Engineer: The surface this nanobody covers combines a helical stretch with neighboring strands and loops, mixing acidic and hydrophobic side chains. It belongs to RsmD, a 16S rRNA methyltransferase from Bacillota.

The target sequence: MRVIAGTARRLTLKTLDSMDTRPTQDRIKETLFNMLQFDIPDVEFLDLFAGSGGIGIEALSRGARFAVFSDNNKAAAECIRENLRHTRLTERAELIQGDYMMALNRLRNRGHHFGIVFIDPPYGQGLERKALSLLHGMDYVSEDTLFIIEAALRDDFWDAEALGYEIIREKIYKSNKHVFLRQK

The starting binder: EVQLVESGGGLVQPGGSLRLSCAASGFTFSRHAMSWVRQAPGKGLEWIGRITYYGTTTYNPSLKSLVTISRDNSKNTLYLQMNSLRAEDTATYYCARALFAAIVFPVLGLGYWGQGTTVTVSS

A model of the two together, with the target as the first chain:
């Protein structure tokens, strides 16, 4: 996986899985950030279930003000630290190693105002729904926050309204999609 | 109730300048990003730019040289300064809350919008 644009453009990122270096993954990231290109400057970005940090690092490279990375996996946390060091983005980043529920609670009352929240958990465990439910009404998100979920193609998010969210766009890829939501 | 009221529109000659205002009420203005959008007669919506509550601006590249967005949080007011106006800048101009450039084209109903102010550029 590589940084596609911005201050860290063309730098190669360490990954947890060789599948993360596939050209399809880079194309999906490029498509996403081309859609977000005018929304990224000076934004606070939350990369929940961050893995190697590829999404949050791309946001920082393209001019996000600050990014918080969360992952409970120790190897993922170390990978994020190395990638932040390599890209020289450590000073505009915070890493929270731990359970996503603990991370979301820890962010309260710290003066954050996330403009974009990215959520990419393992499929089929309902973690995206639990995260959206916990995020609703937190002092660091609002009606102005764009929530983006990487999801299986067949997940229609029929329950989004019951969770307090509105689907505002979907972007379909060959094997997955990005679902864009806003808090109601 | 959220209210956004645009003003400052009118007739201006080509090459002229105009400053639009947007008075905001019903929400904590200083904690929200704000946007300007326009609609020329018979055309779709065109995103002009956005200003964060930190004061950082992002512009549509096609308009960047013509416009400046600013805000005065003490007066709950958003501004659009337009310079070197051309006939194609004739439009209704709207201020808006809670819009993303990524989604502005399909969705008038996702944010709070003013009623607009009309700018006519004509010799």
């Amino acid at each position: 996986m590589r940084v596609i644009a911005g201050t860290a453009r063309r730098l190669t990122l360490k990954t947890l899985d060789s599948m993360d270096t596939r050209p399809t993954q880079d194309r999906i990231k490029e498509t996403l950030f081309n859609m977000l290109q005018f929304d990224i400057p000076d934004v606070e970005f939350l990369d929940l279930f961050a893995g190697s940090g590829g999404i949050g690092i791309e946001a920082l490279s393209r001019g996000a003000r600050f990014a918080v990375f969360s992952d409970n996996n120790k190897a993922a946390a170390e990978c994020i630290r190395e990638n932040l060091r390599h890209t020289r983005l450590t000073e505009r980043a915070e890493l929270i190693q731990g359970d996503y529920m603990m991370a979301l609670n820890r962010l309260r009352n710290r003066g954050h105002h996330f403009g974009i929240v990215f959520i990419d958990p393992p499929y089929g465990q309902g973690l995206e729904r639990k995260a959206l439910s916990l995020l609703h009404g937190m002092d660091y998100v609002s009606e102005d926050t764009l929530f983006i979920i990487e999801a299986a193609l067949r997940d229609d998010f029929w329950d989004a309204e019951a969770l307090g969210y509105e689907i505002i766009r979907e972007k379909i890829y060959k094997s997955n999609k990005h679902v864009f939501l806003r808090q109601k | 109730e959220v209210q956004l009221v645009e003003s400052g529109g009118g007739l201006v000659q080509p090459g002229g300048s105009l400053r639009l205002s947007c008075a905001a009420s019903g929400f904590t203005f200083s904690r929200h990003a704000m946007s300007w959008v326009r609609q020329a007669p018979g055309k779709g919506l065109e995103w002009i730019g956005r200003i964060t509550y930190y004061g950082t601006t992002t512009y549509n590249p096609s308009l960047k040289s013509l416009v400046t967005i600013s805000r005065d949080n003490s007066k709950n007011t958003l501004y659009l300064q337009m310079n070197s106006l051309r006939a194609e800048d004739t439009a209704t101009y709207y201020c808006a809350r809670a819009l993303f450039a990524a989604i502005v084209f399909p969705v008038l109903g996702l944010g709070y919008w003013g009623q607009g102010t009309t700018v006519t550029v004509s010799s």

Analyst: Every structure and outcome here is a computed prediction, untested by experiment. Numbering is sequential along each chain, not by an antibody scheme.

Engineer: Binder R31 in CDR1 grazes target H113, and A98 in CDR3 rests on target D144. Before R31->N with A98->Q goes on an order sheet, does it hurt predicted binding?

Analyst: Yes, predicted binding suffers. No reliable pose emerges, so neither edit can be singled out.

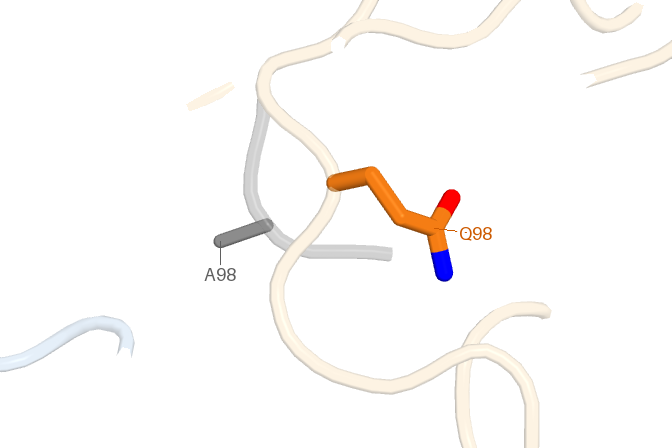
A98->Q, with the old binder overlaid on the new pose and no target residue near enough to draw; close-ups show old side chains gray, new ones orange and target residues blue. In every panel, a dashed line is a polar contact in that particular model; only those that persist from model to model count as bonds in the text.

Engineer: Binder I103 in CDR3 touches target I168. What happens with I103->L?

Analyst: Modelled binding stays put, so isoleucine remains. Leucine reaches target L146, I168 and R169, but the wider contact brings no evident gain.

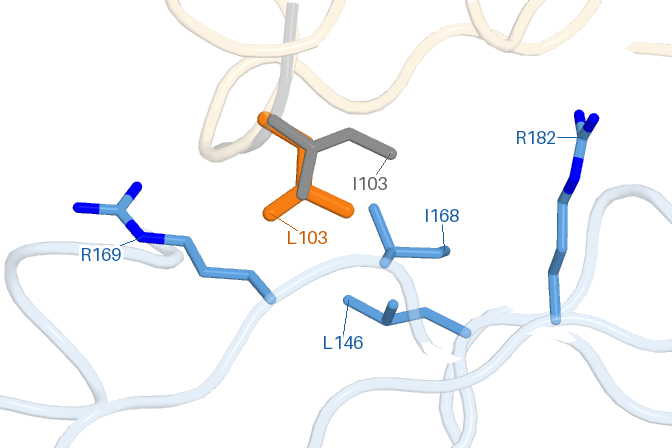
I103->L with target L146, I168, R169 and R182.

Engineer: Binder R97 in CDR3 forms a salt bridge with target E143. How would R97->N change the interaction?

Analyst: It is predicted to weaken it greatly, leaving no trustworthy pose. The lost charge pair is a possible cause, but an unproven one.

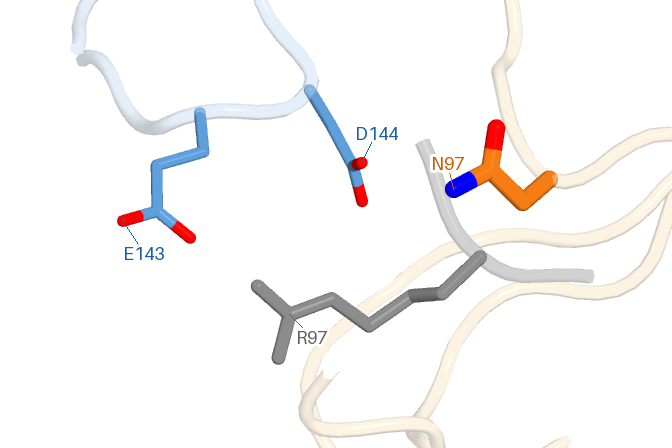
R97->N with target E143 and D144.

Engineer: Judge R97->S, at that same bridge to target E143: does predicted binding drop?

Analyst: No, it holds steady in the prediction, and arginine stays. Serine makes no lasting contact, so losing the bridge cannot alone explain the asparagine result. Rearrangement may compensate here: target D144 loses its hydrogen bond with binder H32 but gains one with the backbone of binder A33.

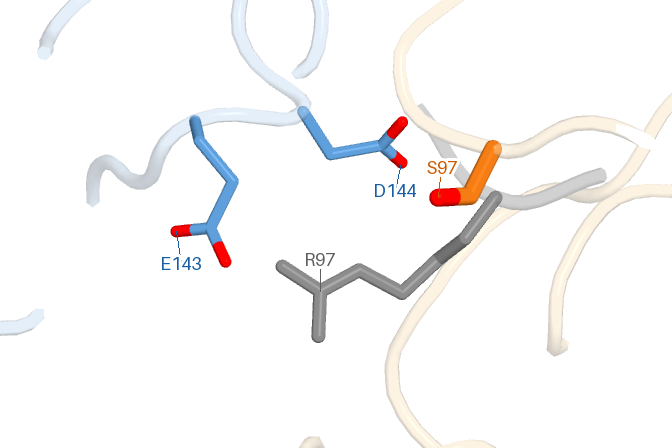
R97->S with target E143 and D144.

Engineer: Give me a call on R31->T, where arginine brushes target H113: keep, cut, or indifferent?

Analyst: Indifferent; computed binding is flat, and the edit is not adopted. Threonine also just brushes that histidine, suggesting a peripheral position.

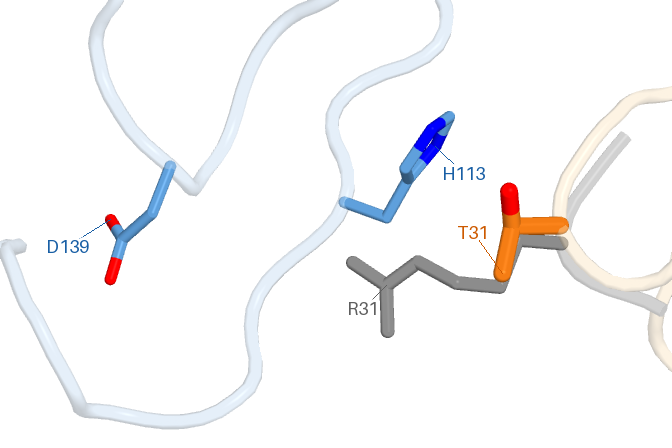
R31->T with target H113 and D139.

Engineer: Binder T52 in CDR2 lies against target D42 and hydrogen bonds to it. Does T52->H compromise predicted binding?

Analyst: No, it is predicted to match the best design so far, which stands. Histidine still lies against target D42 and bonds to its backbone, probably an even trade.

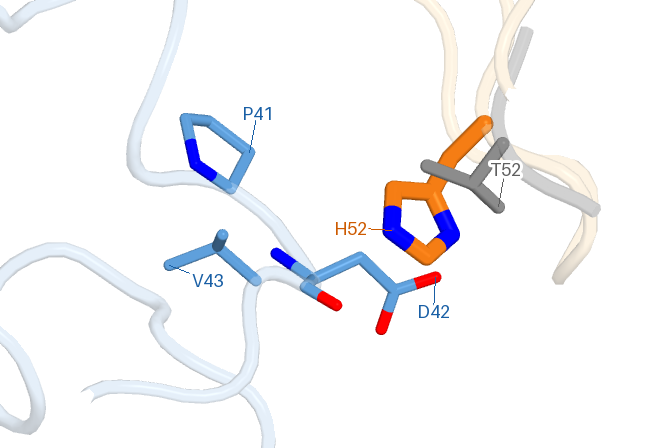
T52->H with target P41, D42 and V43.

Engineer: Binder A101 in CDR3 touches target F38, and its backbone bonds to target D39. Would A101->L hurt?

Analyst: No, it is essentially neutral in the prediction, so alanine stays. Leucine still touches target F38, while binder positions 101 and 102 lose their backbone bonds to target D39. Extra hydrophobic surface may offset that loss.

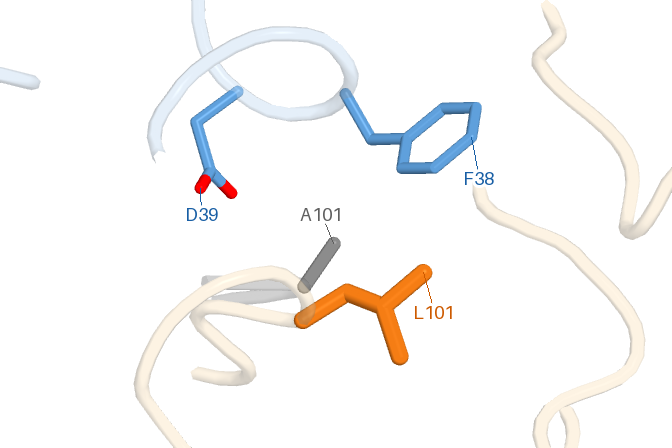
A101->L with target F38 and D39.

Engineer: Binder F100 in CDR3 nestles among target D39, D144, T145 and L146, while binder R31 skims target H113. What happens with R31->E plus F100->R?

Analyst: Expected binding decreases sharply, with no dependable pose. Burying a charge where a ring fitted could be costly, even near acidic residues, though the glutamate may contribute too.

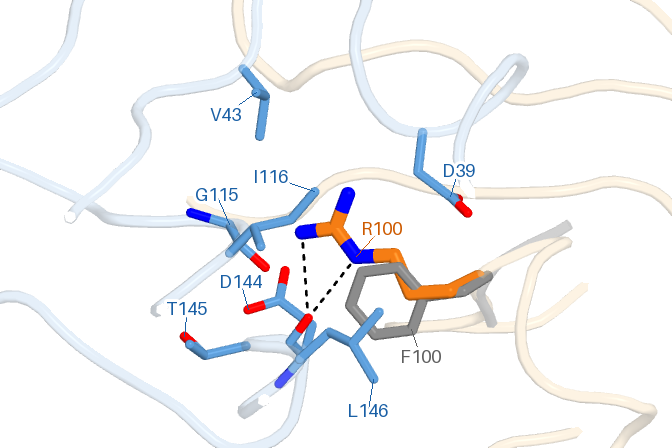
F100->R with target D39, D144, T145, L146 and neighbors.

Engineer: Binder T58 in CDR2 contacts target F38, and binder A98 contacts target D144. How would T58->A with A98->S change the interaction?

Analyst: It is expected to weaken it. The pose is too uncertain for contacts to explain why.

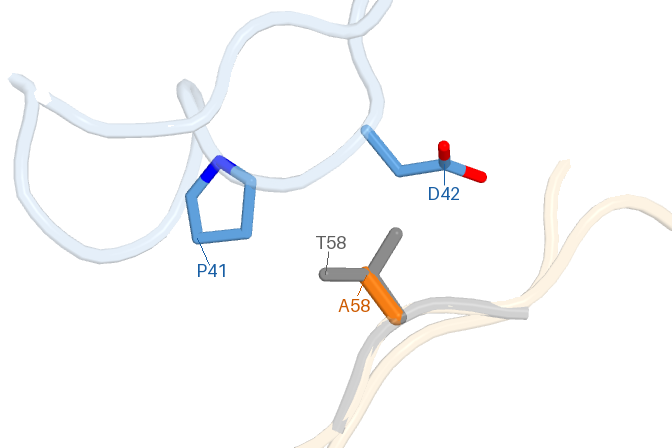
T58->A with target P41 and D42, the old binder overlaid on the new pose.

Engineer: Judge T58->V, replacing that same threonine against target F38: does modelled binding drop?

Analyst: No, modelled binding climbs substantially, making this the best design so far. Valine sits against target P41, and binder Y54 gains packing against target E44. Swapping a hydroxyl for a methyl preserves the branched shape and probably suits proline's nonpolar ring.

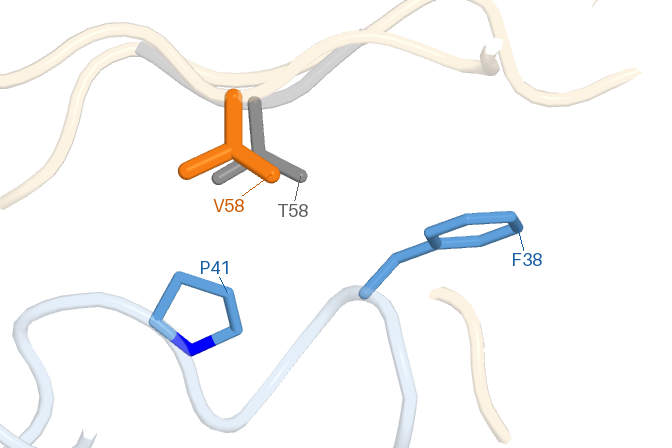
T58->V with target F38 and P41.

Engineer: In CDR2, binder Y54 touches target D42, E44 and R65, hydrogen bonding to E44. Binder T56 touches and bonds to target D42. Y54->F with T56->I: keep, cut, or indifferent?

Analyst: Cut; predicted binding worsens severely, and no convincing pose remains. Both edits remove hydroxyls that bonded to acidic residues, a plausible cause, though their shares cannot be separated.

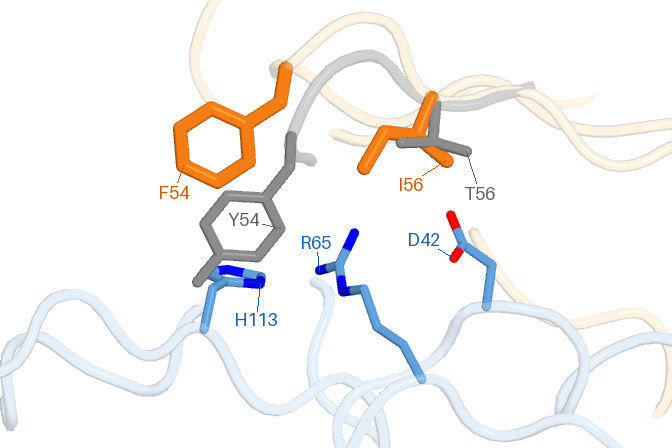
Y54->F and T56->I with target D42, R65 and H113, the old binder overlaid on the new pose.

Engineer: Binder T52 bonds to target D42, and binder F100 still meets target D39, D144, T145 and L146. Does T52->H with F100->M compromise computed binding?

Analyst: Yes, computed binding is badly compromised. Histidine bonds to the backbone of target D42, but methionine retains only target D39. Since T52->H was neutral on the starting design, losing the ring's broad packing is the likelier cause.

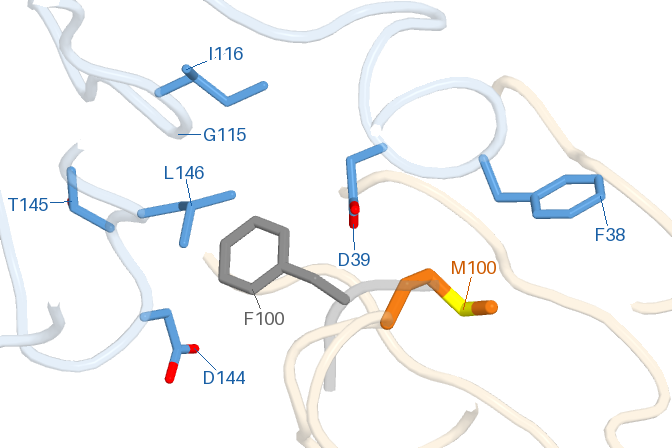
F100->M with target F38, D39, D144, T145, L146 and neighbors.

Engineer: Binder G111 in CDR3 scarcely reaches target R182. Before anyone orders G111->R, does it hurt?

Analyst: No, it is predicted to help, and it carries forward. The pose shifts, and arginine forms a salt bridge with target E166, bonds to the backbone of target Q183 and leans on target R182. Those gains apparently outweigh having two positive charges close together.

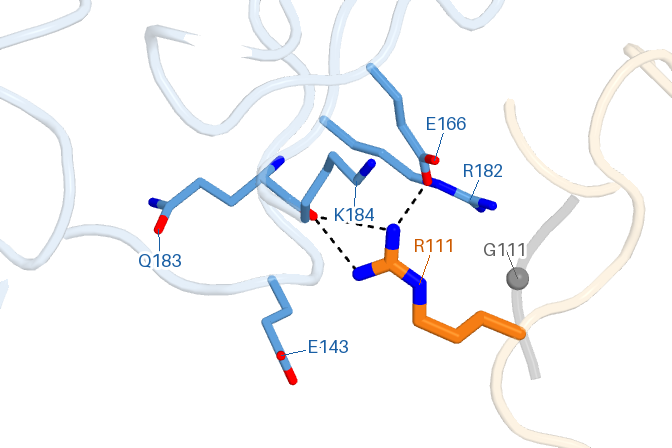
G111->R with target E143, E166, R182, Q183 and K184.

Engineer: Binder A101 now offers only a backbone bond to target D39, and binder I103 has no stable contact. What happens with A101->V plus I103->F?

Analyst: Predicted binding increases, and both edits are kept. In another shifted pose, valine retains the bond and touches target F38 and D39. Phenylalanine spreads across target M35, L146, I168, R169 and F180. Filling this largely hydrophobic patch may help repay a lost salt bridge between binder R50 and target D39, but the credit belongs to the pair.

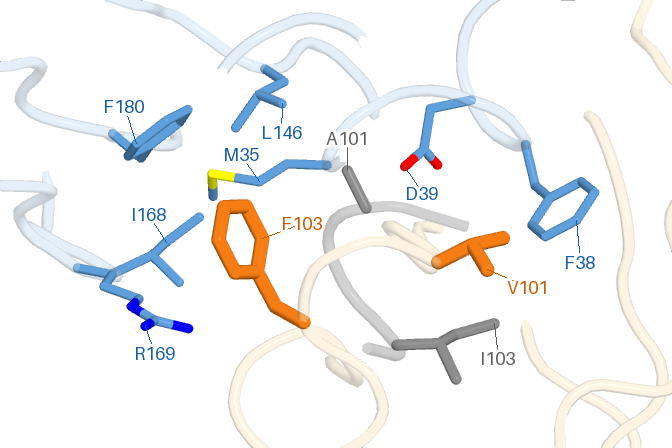
A101->V and I103->F with target M35, F38, D39, L146, I168, R169 and F180, the old binder overlaid on the new pose.

Engineer: Binder T56 touches and hydrogen bonds to target D42, as binder Y112 in CDR3 does with target E143. How would T56->Y with Y112->H change the interaction?

Analyst: It would weaken it greatly, according to the prediction. Histidine preserves its predecessor's contacts, while the new tyrosine lies against target P41 and D42 without the hydrogen bond. Binder Y53 also loses its bond to target H113. That suggests a disturbed CDR2, though neither edit is isolated.

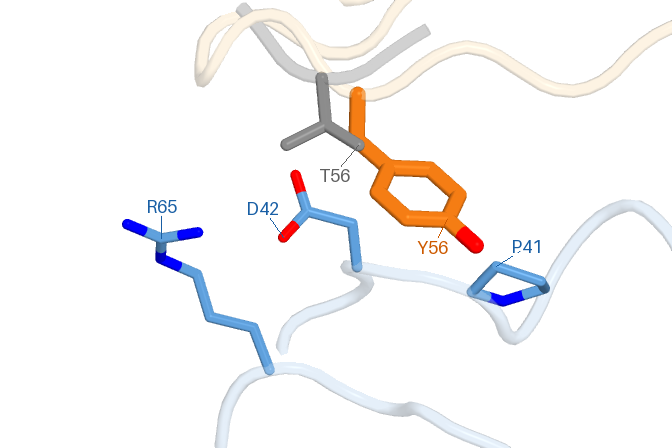
T56->Y with target P41, D42 and R65.

Engineer: Judge V101->Y, where valine touches target F38 and D39: does expected binding drop?

Analyst: Yes, it is expected to drop. Tyrosine keeps the backbone bond to target D39 but loses the packing. Alanine, leucine and valine can all reach target F38, so tyrosine may be too bulky to settle there.

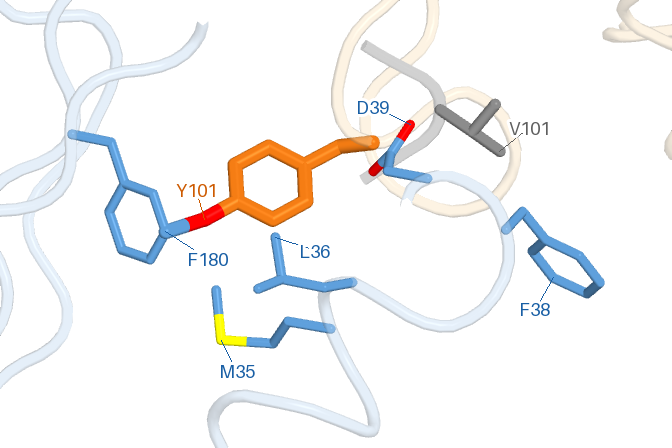
V101->Y with target M35, L36, F38, D39 and F180.

Engineer: Binder F103 covers target M35, L146, I168, R169 and F180. Your call on F103->H: keep, cut, or indifferent?

Analyst: Cut; modelled binding worsens. Histidine touches only target F38, and binder A102 loses its backbone bond to target D39. A smaller, polar ring probably suits the hydrophobic patch poorly.

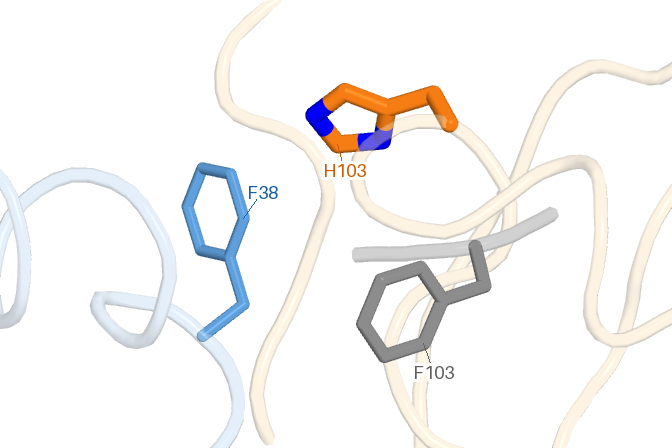
F103->H with target F38, the old binder overlaid on the new pose.

Engineer: Which design is best overall?

Analyst: The one carrying T58->V, A101->V, I103->F and G111->R. It is predicted to bind far better than the start, with a confidently modelled interface.

Its sequence: EVQLVESGGGLVQPGGSLRLSCAASGFTFSRHAMSWVRQAPGKGLEWIGRITYYGTTVYNPSLKSLVTISRDNSKNTLYLQMNSLRAEDTATYYCARALFVAFVFPVLGLRYWGQGTTVTVSS

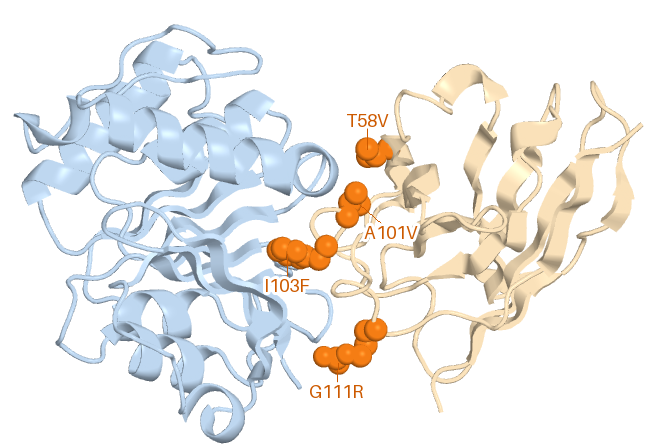
The final complex, target pale blue and binder pale orange, with side chains that differ from the start as orange spheres.

Engineer: What does this target want from a binder?

Analyst: The predictions favor a hydrophobic CDR3 center: binder F100 against target D144, T145, L146, I168 and R182, binder F103 on the patch around target M35 and F180, and a modest aliphatic side chain at binder 101 beside target F38. In CDR2, they favor valine at 58 against target P41.

Around that center, they favor polar partners for the target's acids: hydrogen bonding side chains at binder 52, 54 and 56 facing target D42 and E44, and arginine at binder 111 reaching target E143 and E166. They argue against asparagine at binder 97, tyrosine at 101 and histidine at 103. Less certainly, because the evidence comes from paired edits, they also discourage replacing binder A98 or F100, or disrupting the hydrogen bonds of binder Y54 and T56.